# Shaping a minibinder for TATA-box-binding protein

Our target is the TATA-box-binding protein of *Methanobrevibacter smithii*, which recognizes promoter DNA. The site is a broad face of β-strands, rich in valine, leucine and threonine, with phenylalanines in the neighbouring loops.

Target sequence: MTDVDIKIENIVASASIGKDIVLTEVSEALEGVNFNREQFPGLVFKLKDPKTAALIFSSGKLVCTGAKSIDDSKLAIKKTVDLMRTIDTEIPHEFEIKIQNIVASANLESTLNLEAVALELEDTEYEPEQFPGLVYRLSDPKVVLLLFGSGKVVCTGAKTRSDAKLGVERAYDRLSELDLI

The starting binder lays three helices against this face.

Starting sequence: EDITPKMLQFVIIPSLLKVVARLLGSSEEEFFRWARYFFDIAKKEEGLTEREERIYFYLARELYQ

Modelled complex:
């Protein structure tokens, strides 16, 4: 099995603080907020460090994206909730954070002929006039890989670093078996 | 609103495409063209509504920044 180094590029995580939130109060008190109920029922809050965006719902549920490590994702959520607590002092200090998606990148260190890949590899979609990457779906681990002609790869759908790495390595091995790299 | 698998995809897909755009050095126009492409695929598979389309593109705009 070929070892391929990956870089975590983005983390999507969620949390629930277990109480209802008055979004208009949050919107009025925090900077970096976008709240347009006509467009979207959640409040969008952008944190500068870690640089992230959080969607905050009146149910007390949050979705955070943009962090480049699991630790930073958790830190961003904790900082966001701490800021909310300055407005609503009853917000709990303890709450669960769930990793929902990891986006990782890798370099296979070989160019790819994506038309040849699309011909020989099953479970792919390649429409270069619409998207420059070839979409390759794996079932184990359950991830989606985007293959680019340069040999760059982007992996999405993993919930652990280990599954993201395994997905990339299995894609590499499959391409090698088919003599496409 | 509540966190459903569908709503999570409305965050995940634009976040993914933002990574791709950065790695390729791509324009904002290319990003939104890709966002349309992936939305249309999801619509064929799951039968997404016009309201869901508006939410997805609203989030794509907010998350692109």

Every structure and binding outcome here is computed, not measured. Each variant is made from the best design so far, the baseline, and compared with it.

## Leu23Asp/Gln65Asp

Is Leu23Asp/Gln65Asp deleterious to binding? No, it is predicted to be neutral, and the baseline stays. Binder residue 23 only grazes target Ser105 and Val154 either way. Asp65 gives up glutamine's hydrogen bond to target Lys46, suggesting that this bond is dispensable.

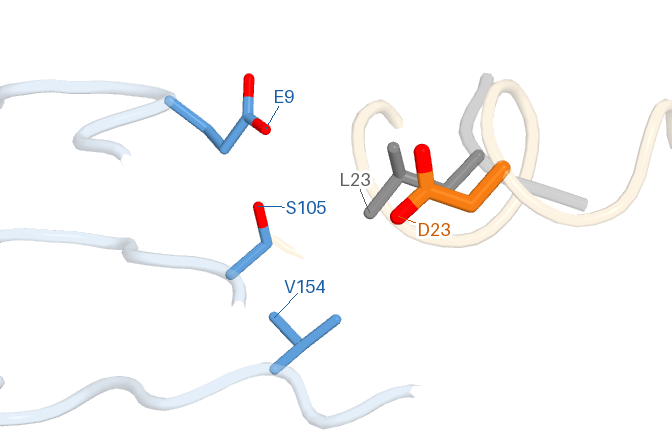
Leu23Asp near target Glu9, Ser105 and Val154, with the old side chain gray, the new orange and target residues blue. Only one of the repeated predictions is pictured each time, with dashes for its possible hydrogen bonds; the discussion ignores those that don't recur across predictions.

## Glu1Met/Gln65Arg

Does Glu1Met/Gln65Arg hold the target more tightly? Seemingly not; its modelled grip stays similar. Binder Met1 settles against target Pro41, while Arg65 loses the hydrogen bond to target Lys46. Neither mutation is kept.

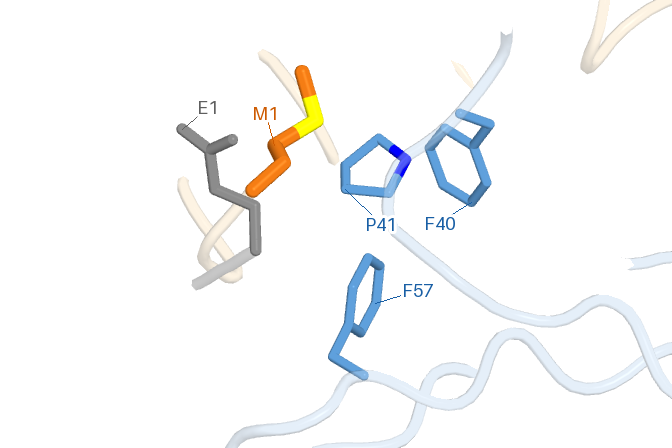
Glu1Met beside target Phe40, Pro41 and Phe57.

## Leu16Ala

Might Leu16Ala reduce the binder's hold? Yes, the predicted hold is reduced, so leucine stays. From the first helix, it rests on target Val103, Leu146 and Thr156. The alanine variant cannot be placed reliably; the larger side chain may help seat this particular baseline.

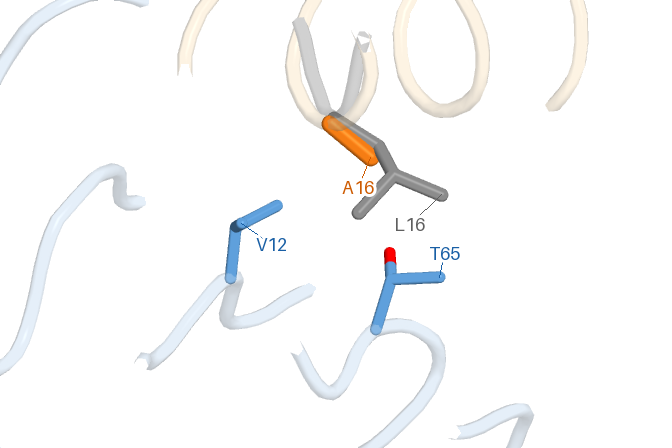
Leu16Ala with target Val12 and Thr65, the old binder overlaid on the new pose.

## Val19Thr/Trp34Tyr

Would swapping the baseline for Val19Thr/Trp34Tyr improve our binder? No, it is a computed setback, with no dependable pose. In the baseline, Val19 meets target Glu9 and Val103, and Trp34 covers target Phe131 and Pro132. Added polarity or a smaller ring could be responsible.

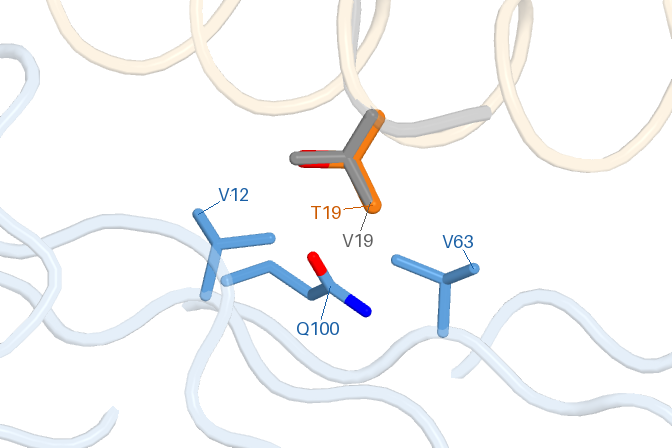
Val19Thr with target Val12, Val63 and Gln100, the old binder overlaid on the new pose.

## Ile3Leu/Tyr37Leu

Does Ile3Leu/Tyr37Leu harm binding? No, the prediction is neutral, leaving the baseline unchanged. Binder Leu3 adds target Phe57 to isoleucine's partners, Lys61 and Val63. In the second helix, Leu37 keeps target Gln130 but loses Phe131. Gain and loss may cancel.

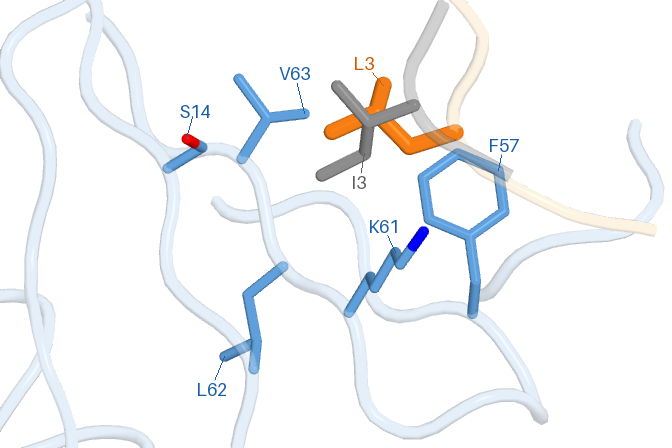
Ile3Leu among target Phe57, Lys61 and Val63.

## Asp2Asn/Ser27Thr

Does Asp2Asn/Ser27Thr grip more tightly? Seemingly yes; predicted binding improves, and this becomes the baseline. Binder Asp2 loses its salt bridge to target Lys61 on becoming asparagine, and loop residue 27 has no lasting target contact in either form. The contacts do not explain the gain.

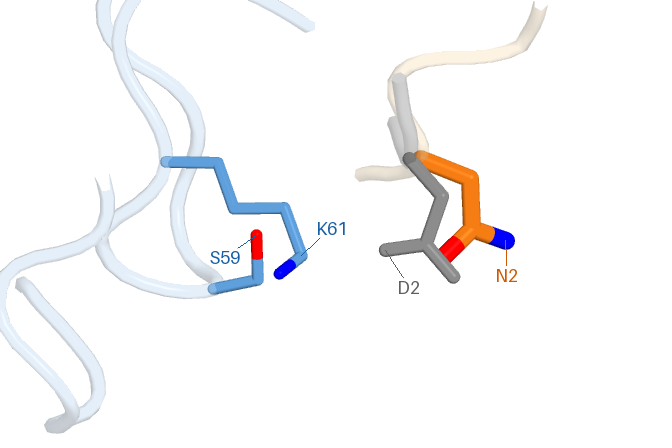
Asp2Asn near target Ser59 and Lys61.

## Glu1Gln/Glu50Lys

May I ask whether Glu1Gln/Glu50Lys weakens the hold? No, the computed hold is about the same, and neither mutation is kept. The binder sits differently: Glu1 brushes target Ser59 and Lys61, whereas Gln1 makes a backbone hydrogen bond with target Ser150. Binder residue 50 stays off the interface.

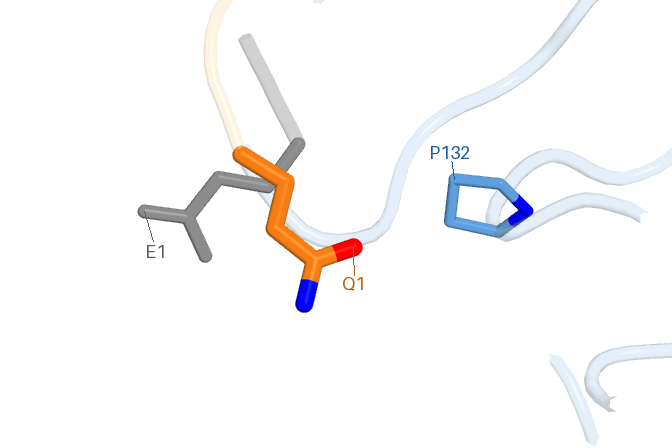
Glu1Gln with target Pro132, the old binder overlaid on the new pose.

## Arg22Trp/Ile55Asn

Would moving to Arg22Trp/Ile55Asn help? Yes, it is a predicted improvement, and both mutations carry forward. Binder Arg22 pairs with target Glu9 but lies near the like charges of Lys7 and Lys68. Tryptophan removes attraction and repulsion alike, merely skimming Glu9. Binder residue 55 still leans on target Phe40. Either change could supply the benefit.

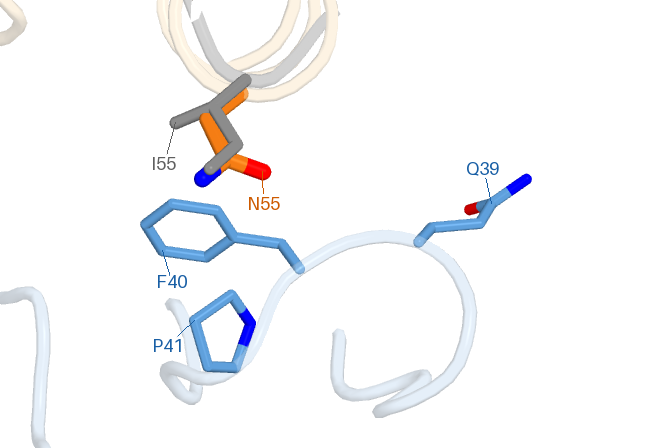
Ile55Asn beside target Gln39, Phe40 and Pro41.

## Asn2Asp/Tyr56Phe

Is Asn2Asp/Tyr56Phe deleterious? No, it is modelled as neutral, and the baseline stands. Where binder Asn2 hardly reaches the target, aspartate contacts target Phe57 and hydrogen-bonds to Ser59. Binder residue 56 has no steady target partner either way. Extra contacts need not mean a better design.

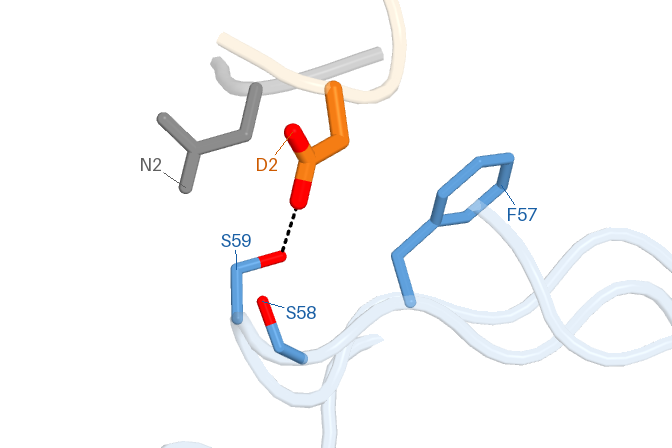
Asn2Asp with target Phe57, Ser58 and Ser59, the old binder overlaid on the new pose.

## Asn2Thr/Leu59Ile

Does Asn2Thr/Leu59Ile hold on more tightly? Seemingly not; its predicted grip loosens, and we drop it. The pose changes, taking binder residue 59 from target Phe40 and Leu55 to Phe131 and Leu146, while Thr2 finds no stable contact. Isoleucine branches nearer the backbone and may fit the original patch poorly, though it is not tested alone.

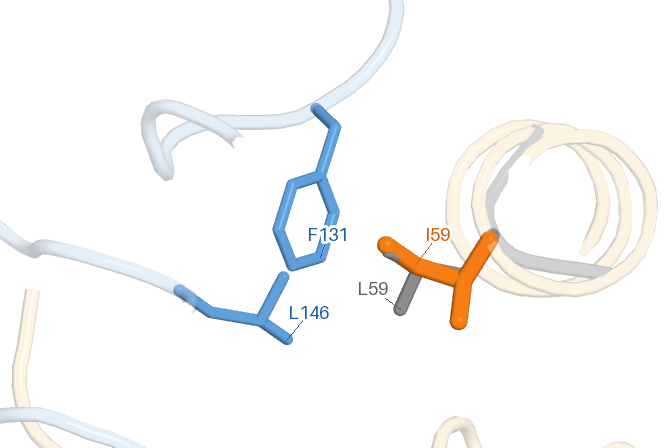
Leu59Ile with target Phe131 and Leu146, the old binder overlaid on the new pose.

## Glu1Asp

Could Glu1Asp reduce the hold? No, the expected hold is essentially unaffected, so glutamate stays. A glancing contact with target Lys61 gives way to a hydrogen bond with Ser59, perhaps worth little at a mobile chain end.

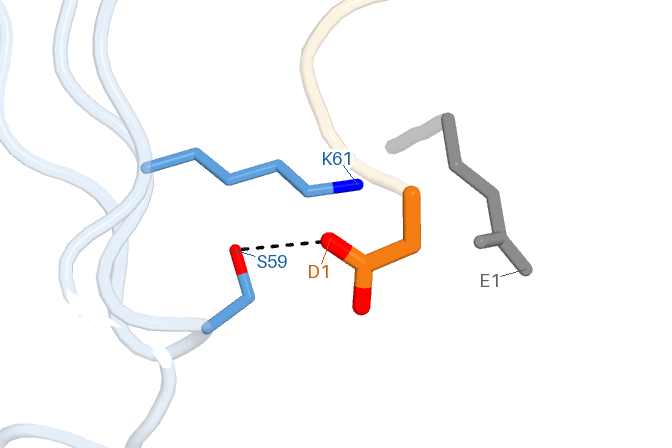
Glu1Asp with target Ser59 and Lys61, the old binder overlaid on the new pose.

## Leu24Val/Leu59Met

Would trading the baseline for Leu24Val/Leu59Met improve matters? No, it is a large predicted setback. Both positions keep their target partners: Phe148 for residue 24, Phe40 and Leu55 for residue 59. Contacts shift elsewhere, however: binder Leu16 leaves target Val103, and binder Glu62 loses its hydrogen bond to target Asn34. The new shapes may disturb the wider fit.

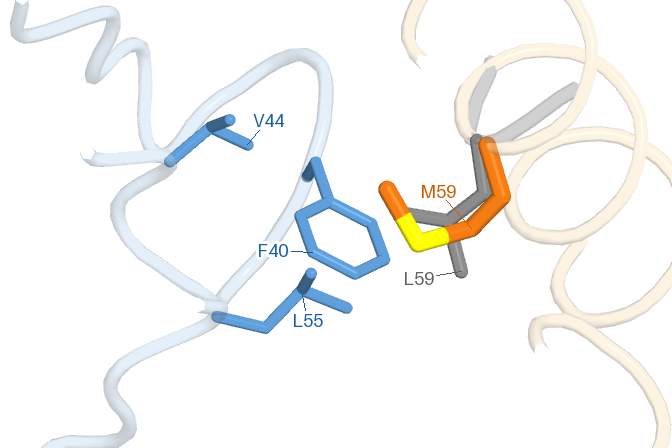
Leu59Met among target Phe40, Val44 and Leu55.

## Asn55Asp

Is Asn55Asp bad for binding? No, it is computed to be slightly advantageous and joins the baseline. This third-helix residue lies against target Phe40 before and after. The shapes are similar, so the negative charge may help, although no new contact shows how.

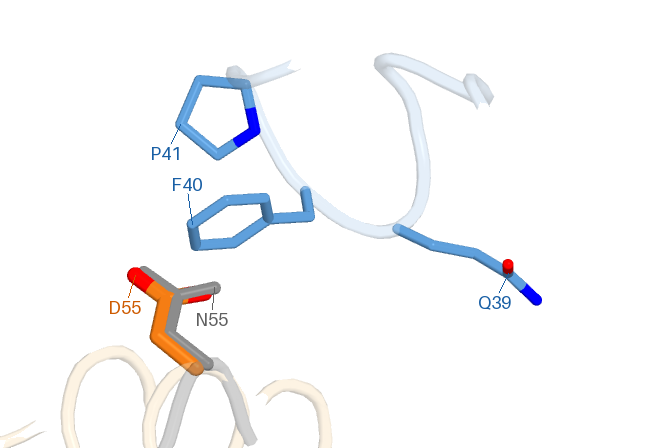
Asn55Asp beside target Gln39, Phe40 and Pro41.

## Leu16Ala/Trp22Arg

Does Leu16Ala/Trp22Arg cling more tightly? Seemingly yes, by a slight predicted margin, making it the baseline. Binder Ala16 keeps target Val103 and Thr156 but loses Leu146, while binder Val19 and Val20 gain target Val154, as though the helix settles closer. Arg22 regains its salt bridge to target Glu9, still near Lys68.

Alanine fares poorly in the starting design, and this variant differs from that earlier one only at positions 2, 27 and 55. Its effect apparently depends on the rest of the binder.

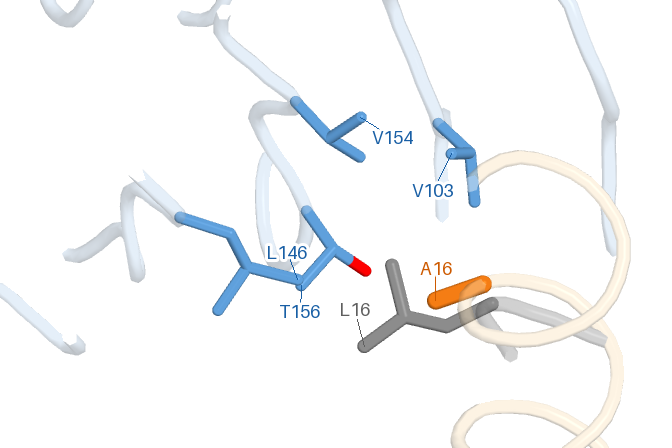
Leu16Ala among target Val103, Leu146, Val154 and Thr156.

## Trp34Tyr/Glu62Met

If I may ask, does Trp34Tyr/Glu62Met reduce the hold? Yes, the modelled hold falls sharply, and both are discarded. Binder Tyr34 still meets target Phe131 and Pro132. Met62 keeps a backbone hydrogen bond to target Lys46 but loses glutamate's salt bridge there and its hydrogen bond to target Asn34. Those losses plausibly hurt, though tyrosine may share the blame.

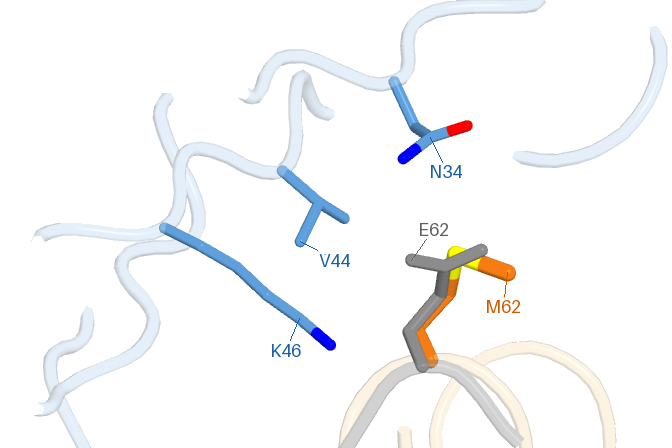
Glu62Met beside target Asn34, Val44 and Lys46.

## Ala16Asn/Arg22Glu

Would switching to Ala16Asn/Arg22Glu improve our binder? No, the prediction is a setback. Binder Asn16 hydrogen-bonds to target Thr156 but leaves Val103, and the neighbouring binder valines lose target Val154. Glu22 forfeits the salt bridge to target Glu9. A polar group on a greasy patch, the reversed charge, or both may be costly.

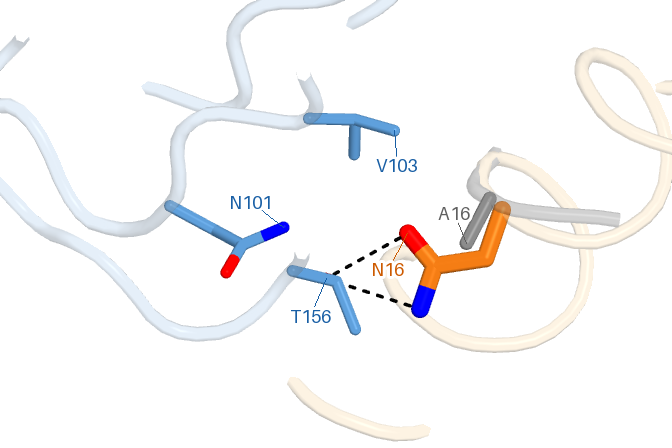
Ala16Asn near target Asn101, Val103 and Thr156.

## What this target wants

The best design is Asp2Asn/Leu16Ala/Ser27Thr/Ile55Asp. It is predicted to bind far better than the start, with moderate confidence in the modelled interface.

Final sequence: ENITPKMLQFVIIPSALKVVARLLGSTEEEFFRWARYFFDIAKKEEGLTEREERDYFYLARELYQ

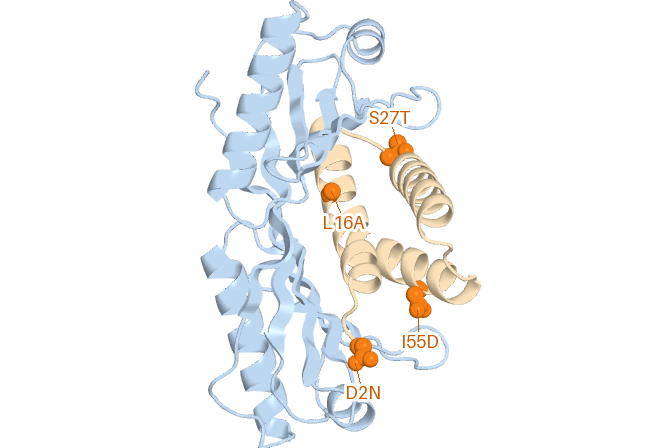
The final complex, target pale blue and binder pale orange, with side chains that differ from the start as orange spheres.

The predictions favor a largely nonpolar first helix along the strands. Binder Met7, Leu8, Val11, Ile12, Val19, Val20 and Leu24 supply that surface, and Ser15 hydrogen-bonds to target Thr65, though most of these are never varied. Position 16 takes leucine or alanine, depending on context.

Around the target's loops, they favor aromatic binder residues at 34, 37 and 38 against target Phe131, although leucine is tolerated at 37. Binder Asp55, Tyr58 and Leu59 surround target Phe40, and binder Glu62 offers a carboxylate to target Asn34 and Lys46. The terminal residues appear forgiving.

They argue against threonine at 19, tyrosine at 34, reshaping Leu24 or Leu59, methionine at 62, and Asn16 with Glu22. Each warning comes from paired mutations, so individual blame remains an inference.